# Mutations in an antibody Fv modelled against acylphosphatase

An arginine on a β-strand of the target, acylphosphatase from Obtectomera, lay where the antibody's heavy and light chains met. All structures and binding judgements here came from computation, not from experiment.

Target sequence: MMAVNKVNSVTADFEVFGKVQGVFFRKFTQKKALELGLKGWVMNTAQGTVIGQLQGPSTAVDDMKLWLQKVGSPKSKIEKAAFRNEGNIKCCAFRTFEIRK

Starting Fv: VH: QITLKESGPTLVKPTQTLTLTCTFSGFSLSEGDASVSWIRQPPGKALEWLALIYWDGSNHNNPSLKSRLTVTKDTSKNQVVLTMTNMDPVDTATYYCARETIIQPFAYWGQGTLVTVSS VL: DIQMTQSPSSLSTSVGDRVTITCRASQGKFRSVAWYQQKPGKAPKLLIYETKRLNSGVASRFSGSGSGTDFTFTISSLQPEDVATYFCQQDQNMPKTFGQGTKLEIK

Folding the sequences together gives this model.
Amino acid sequence: MMAVNKVNSVTADFEVFGKVQGVFFRKFTQKKALELGLKGWVMNTAQGTVIGQLQGPSTAVDDMKLWLQKVGSPKSKIEKAAFRNEGNIKCCAFRTFEIRK
Amino acid sequence: QITLKESGPTLVKPTQTLTLTCTFSGFSLSEGDASVSWIRQPPGKALEWLALIYWDGSNHNNPSLKSRLTVTKDTSKNQVVLTMTNMDPVDTATYYCARETIIQPFAYWGQGTLVTVSS
Amino acid sequence: DIQMTQSPSSLSTSVGDRVTITCRASQGKFRSVAWYQQKPGKAPKLLIYETKRLNSGVASRFSGSGSGTDFTFTISSLQPEDVATYFCQQDQNMPKTFGQGTKLEIK
């Protein structure tokens, strides 16, 4: 009964620019992604940005994209978020949403 | 530094399966954010993206080629392998592998290998 | 699939001239386009990504702009070594797609 024929999910790669390191951005990203039921990961870059991948229902991914563009962590100052490699997927490659080093 | 090189047959017959190997150095597909794509260019025509494979093994194929493509990796050998079934003369092209990261698109390419499909 | 259509398909101009090549996406709203240079027998070389971000080691005479569906690549002052074919690419939506190319020559 609980076997779902098909999960209509999408994937997106992201990079967030601005004051986004040292402001708990990754922790808040993980929290928000889990609240939306999303899978993926997030990490800091040497370039001072935050990157990762998002996977899940298209509406949840869209909500997360808006959060990454406009909201972020309380002390962050987001300049922009860029998204790449967006497309449909049949199932998520990740089991949860992780912070990576 | 970062290099990639394609290897495999240069001549295949129609209906045969093509297997190409991309051997790379200067980065790893076991950690980080790198992915490797396969891209082809028929003589005198536009580049066509075929497939990518991420460092974690997840991958995406061009839907126009659907079930003809399989991409896999062997991280211990720094290799990515493309398999393409049911080759046809229209598949004659130079085949490239290229590296991207989440930040930067295809900054590093192999030299390419011409694959001719003919009887 | 997103088609990327370049204009013009070929261009012949003089050293020192300003060159403009355009690229149009068939649909969608894009913020990120890449531009490549390809010389005969060689793999493409990345010049610009994220619409206007110069790749490391690329001369400052190359620039890019645009948004939505319309993107522009400019060479401010054409040099002899710029003879090549130029391609745009969108990598926001899969499958990634390339323009058909613009062949640039010097007269």

Numbering is sequential along each chain. That arginine, target Arg84, initially formed salt bridges with heavy-chain Glu100 and light-chain Asp91. Each candidate was built on and compared with the template, the best design so far.

## Heavy-chain Asp56→Asn and light-chain Met94→Lys

Heavy-chain Asp56 (CDR-H2) rested against target Phe94; light-chain Met94 (CDR-L3) touched target Asn85 and paired backbones with Glu86. The candidate ranked level with the template. The asparagine and lysine hydrogen-bonded to the target backbone at Ala93 and Asn85, respectively, but heavy-chain Tyr54 lost its bonds to target Asp13 and Asn85, perhaps cancelling the gain.

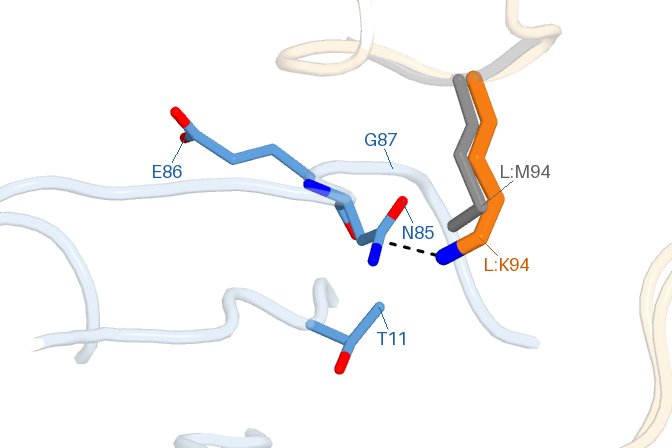
Light-chain Met94→Lys, with the old side chain gray, the new one orange and target Thr11, Asn85, Glu86 and Gly87 blue. Each close-up shows one of several predicted models, with close polar atoms joined by dashes; the discussion ignores those that don't recur across predictions.

## Light-chain Arg53→Lys and Asp91→Tyr

Light-chain Arg53 (CDR-L2) grazed target Glu15 and Phe17, while light-chain Asp91 (CDR-L3) lay salt-bridged against target Arg84. This pair ranked higher and became the template. The lysine made no lasting contact. The tyrosine packed against target Arg84, which lost its bridge to heavy-chain Glu100 but gained one to light-chain Glu50. An aromatic ring plausibly suited arginine's flat guanidinium group, although neither mutation was tested alone.

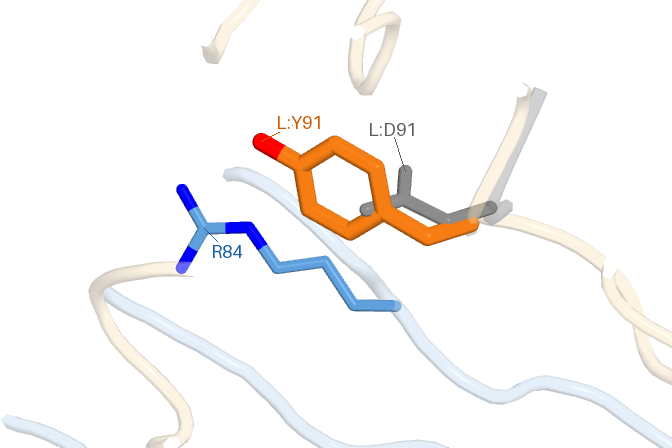
Light-chain Asp91→Tyr beside target Arg84.

## Light-chain Met94→Leu

Light-chain Met94 lay against target Asn85 and Glu86. Leucine left the ranking essentially unchanged and was not retained. It reproduced those contacts and the backbone bond to target Glu86, suggesting that methionine was not specifically required.

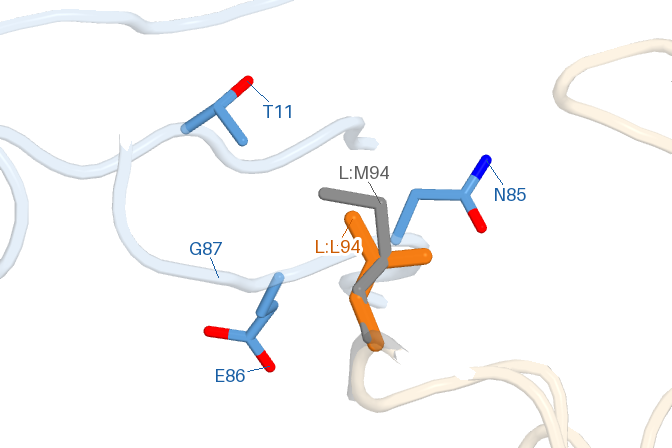
Light-chain Met94→Leu near target Asn85 and Glu86.

## Heavy-chain Trp55→Asp and Ile102→Val

Heavy-chain Trp55 (CDR-H2) leaned on target Arg100, and heavy-chain Ile102 (CDR-H3) sat among target Asp13, Trp41, Ile51 and Gly52. Together, the mutations ranked lower. The aspartate found no stable partner, and the valine fell short of target Gly52. Either loss of packing could have contributed.

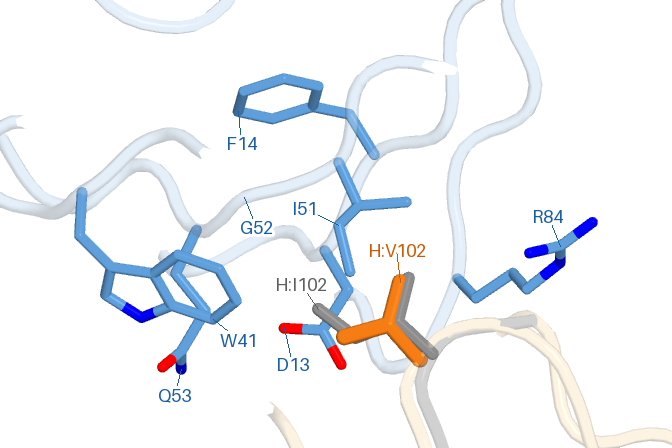
Heavy-chain Ile102→Val among target Asp13, Trp41, Ile51 and Gly52.

## Heavy-chain His60→Lys and light-chain Gln92→Tyr

Heavy-chain His60 (CDR-H2) brushed target Thr11 and Ile89; light-chain Gln92 (CDR-L3) paired its backbone with those of target Asn85 and Glu86. The resulting Fv ranked far lower. It could not be placed reliably on the target, so contacts offered no explanation.

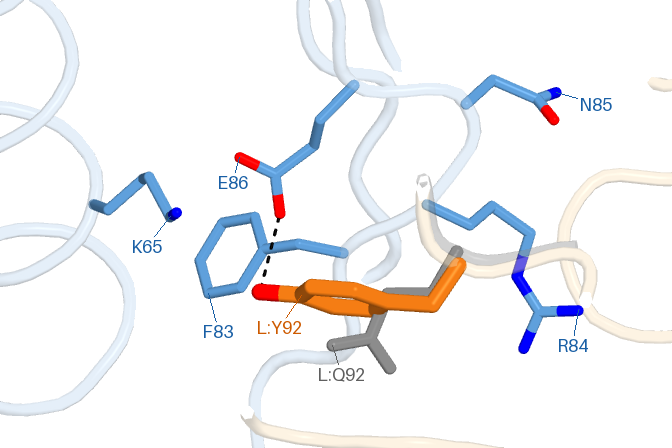
Light-chain Gln92→Tyr with target Phe83, Arg84, Asn85 and Glu86.

## Heavy-chain Ile102→Val

Heavy-chain Ile102, which reached target Gly52 and bonded through its backbone to Arg84, was now mutated alone. Valine ranked lower. It kept that bond and the packing against target Asp13, Trp41 and Ile51, but again lost Gly52. Isoleucine's extra carbon probably filled useful space.

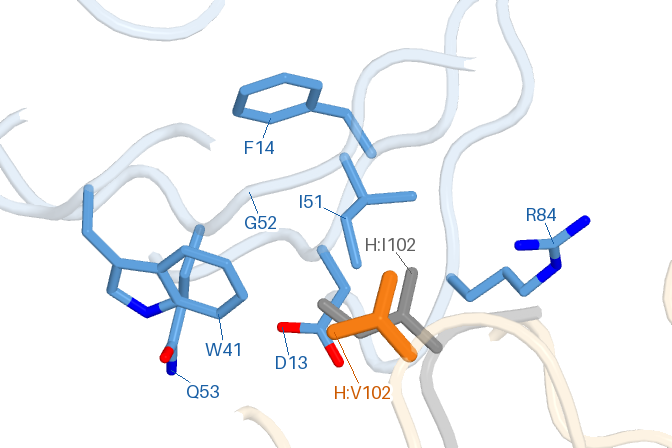
Heavy-chain Ile102→Val with target Trp41, Ile51, Gly52 and Arg84.

## Heavy-chain Trp55→His and Ser58→Ala

In CDR-H2, heavy-chain Trp55 pressed against target Arg100, and heavy-chain Ser58 skimmed target Ala93. The ranking hardly moved, and the template stayed. Histidine only grazed target Trp41, Gln53 and Arg100, while alanine remained peripheral, suggesting that tryptophan's bulk was dispensable.

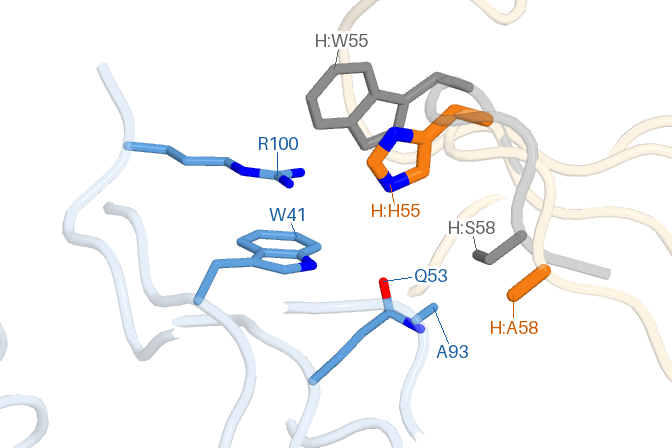
Heavy-chain Trp55→His and Ser58→Ala near target Trp41, Gln53, Ala93 and Arg100.

## Heavy-chain Asp33→Leu and His60→Glu

Heavy-chain Asp33 (CDR-H1) packed against target Trp41 and Ile51, whereas heavy-chain His60 scarcely reached target Thr11 and Ile89. This candidate ranked far lower. Although leucine might seem suited to hydrophobic neighbours, no dependable model of the complex emerged, and the cause remained unresolved.

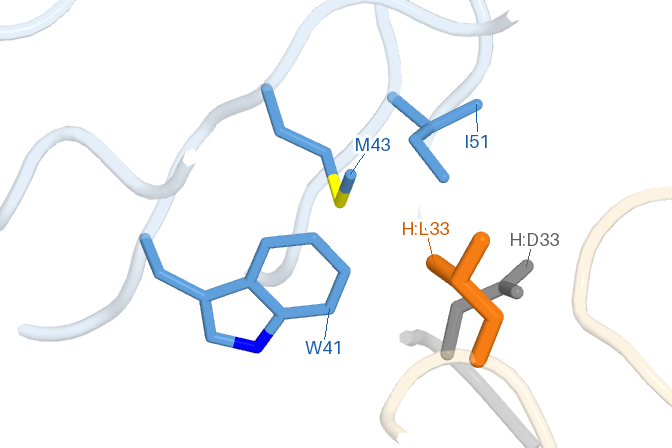
Heavy-chain Asp33→Leu with target Trp41, Met43 and Ile51.

## Light-chain Tyr91→Glu

Light-chain Tyr91 lay against target Arg84 and shared a backbone hydrogen bond with Asn85. With glutamate, the design ranked lower. The new residue touched target Arg84 without forming a salt bridge, and the backbone bond disappeared. Aromatic packing apparently served this position better than an opposite charge.

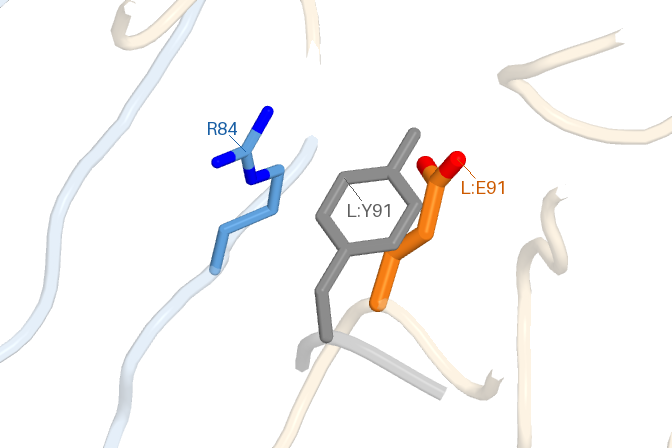
Light-chain Tyr91→Glu beside target Arg84.

## Light-chain Ser32→Met

Light-chain Ser32 (CDR-L1) made glancing contact with target Phe83 and Arg84. The methionine candidate ranked lower. Its longer side chain packed against target Arg84, but that arginine's salt bridge to light-chain Glu50 vanished and heavy-chain contacts shifted. Crowding around the arginine was a likely cause.

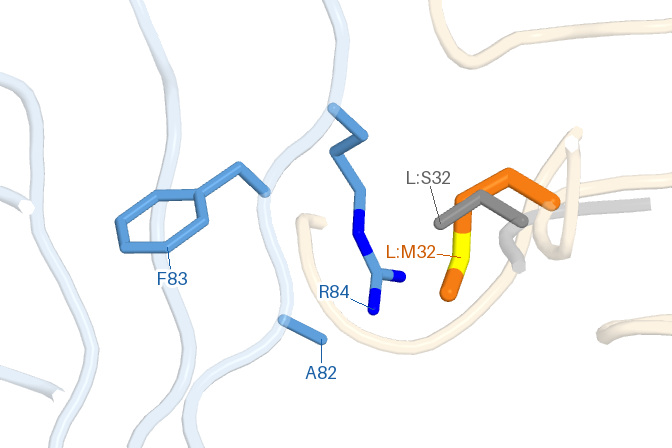
Light-chain Ser32→Met near target Ala82, Phe83 and Arg84.

## Heavy-chain Ile103→Asp and light-chain Met94→Arg

Heavy-chain Ile103 (CDR-H3) contacted target Thr45, and light-chain Met94 rested on target Asn85 and Glu86. The combination ranked far lower, and its orientation on the target was uncertain. Burying new charges may have been costly, but neither mutation could be singled out.

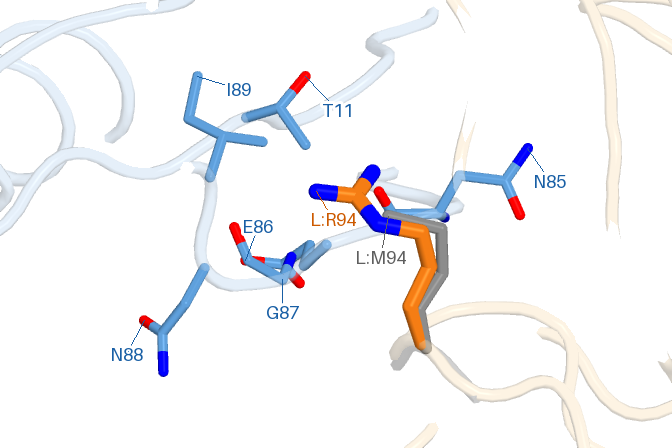
Light-chain Met94→Arg, with the candidate superposed on the template's pose, near target Asn85, Glu86 and Asn88.

## Light-chain Asn93→Lys

Light-chain Asn93 (CDR-L3) only just reached target Glu86. Lysine ranked higher and was carried forward. It formed a salt bridge with that glutamate while other contacts held, so the added charge pairing probably explained the gain.

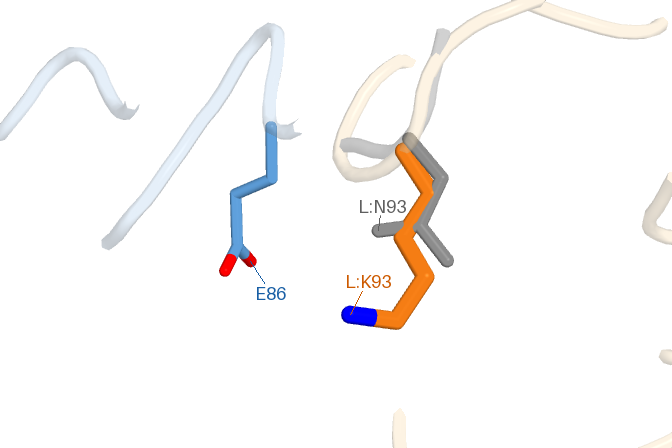
Light-chain Asn93→Lys beside target Glu86.

## Heavy-chain Gly32→Pro

Heavy-chain Gly32 (CDR-H1) had no persistent target contact. Proline ranked about the same and was not adopted. It packed against target Trp41, a gain possibly offset as heavy-chain Asp33 and light-chain Lys96 lost packing against target Ile51 and Asn85, respectively.

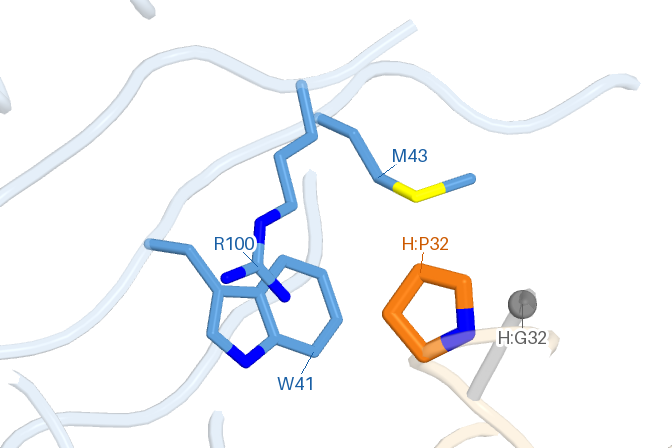
Heavy-chain Gly32→Pro, with the template superposed on the candidate's pose, near target Trp41, Met43 and Arg100.

## Heavy-chain Ile103→Val and light-chain Tyr91→Met

Heavy-chain Ile103 sat against target Thr45, and light-chain Tyr91 against target Arg84. Mutating both gave a lower rank. Those contacts survived, and valine added a backbone bond to target Arg84, but the arginine lost its hydrogen bond to light-chain Ser32 and its bridge to light-chain Glu50. That glutamate also lay near target Glu15, a like charge. The disturbed polar network may have outweighed the preserved packing.

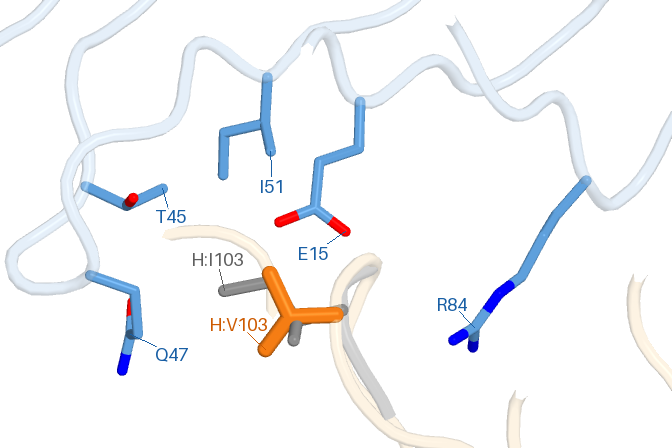
Heavy-chain Ile103→Val with target Glu15, Thr45 and Arg84.

## Heavy-chain Glu100→Asn and light-chain Met94→Arg

Heavy-chain Glu100 (CDR-H3) lightly touched target Asn85, while light-chain Met94 packed against target Asn85 and Glu86. The candidate ranked lower. The new arginine bonded to the backbone of target Asn88, but the new asparagine had no consistent contact. Light-chain Lys96 let go of target Asn85, and heavy-chain Ile102 of target Gly52, losses that either mutation might have caused.

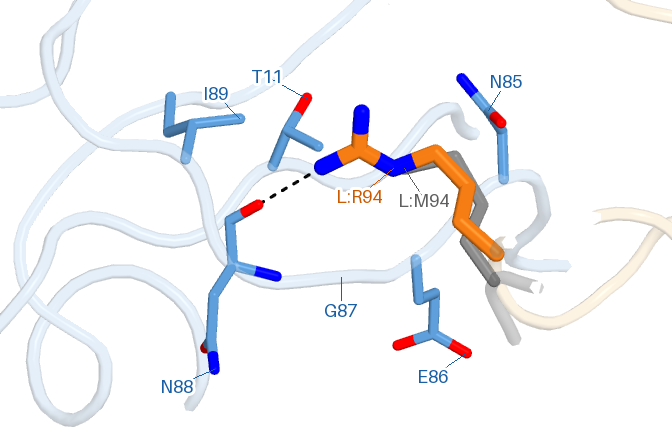
Light-chain Met94→Arg near target Asn85, Glu86 and Asn88.

## Heavy-chain Trp55→Tyr and light-chain Gln92→Ser

Heavy-chain Trp55 rested on target Arg100, and light-chain Gln92 held target Asn85 and Glu86 through its backbone. The pair ranked higher and entered the template. Tyrosine kept the packing and added hydrogen bonds to target Trp41 and Arg100; serine preserved the backbone pairing. The new bonds offered a plausible reason, though the mutations were not tested separately.

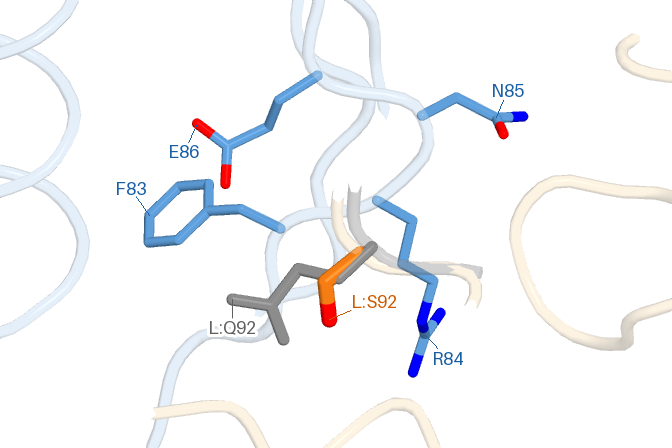
Light-chain Gln92→Ser alongside target Phe83, Arg84, Asn85 and Glu86.

## Heavy-chain Asp33→Gly and Ile102→Val

Heavy-chain Asp33 and Ile102 both packed against target Trp41, with the isoleucine also reaching target Asp13, Ile51 and Gly52. Shortening both produced a lower-ranked design. Glycine retained only faint contact, valine again missed target Gly52, and light-chain Glu50 lost a salt bridge to target Lys80. Since valine alone had lowered the rank, glycine's contribution remained unclear.

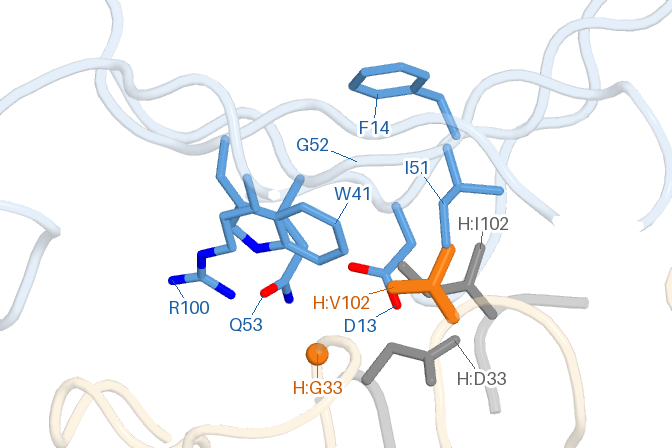
Heavy-chain Asp33→Gly and Ile102→Val among target Asp13, Trp41, Ile51 and Gly52.

## The final design

The best design combined heavy-chain Trp55→Tyr with light-chain Arg53→Lys, Asp91→Tyr, Gln92→Ser and Asn93→Lys. It ranked far higher than the starting Fv, and its interface was predicted with confidence.

Final Fv: VH: QITLKESGPTLVKPTQTLTLTCTFSGFSLSEGDASVSWIRQPPGKALEWLALIYYDGSNHNNPSLKSRLTVTKDTSKNQVVLTMTNMDPVDTATYYCARETIIQPFAYWGQGTLVTVSS VL: DIQMTQSPSSLSTSVGDRVTITCRASQGKFRSVAWYQQKPGKAPKLLIYETKKLNSGVASRFSGSGSGTDFTFTISSLQPEDVATYFCQQYSKMPKTFGQGTKLEIK

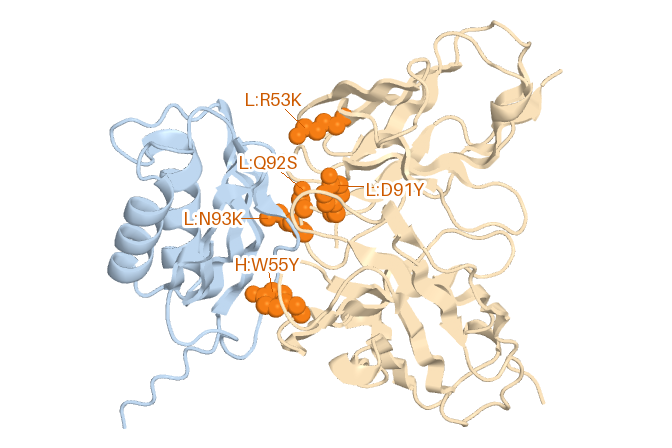
The final complex, with the target pale blue, the Fv pale orange and side chains that differ from the start shown as orange spheres.

## What the predictions favored

The modelled interface centred on target Arg84, Asn85 and Glu86. Around the arginine, the predictions favored an aromatic ring at light-chain 91, a small polar residue at light-chain 32 and a salt bridge from light-chain Glu50. Light-chain 91, 92 and 94 paired with the target backbone, while lysine at light-chain 93 complemented target Glu86. Light-chain 94 also accepted leucine.

At the patch around target Trp41, Ile51 and Gly52, the preference was for isoleucine at heavy-chain 102, with hydrophobic heavy-chain Ile103 against target Thr45. The best design also placed a hydrogen-bonding aromatic residue at heavy-chain 55, facing target Trp41 and Arg100.

Single mutations argued against shortening heavy-chain 102, enlarging light-chain 32 or placing an acid at light-chain 91. The steepest predicted losses came from pairs that included a charge at heavy-chain 60 or 103, which warranted caution without establishing those charges as the cause.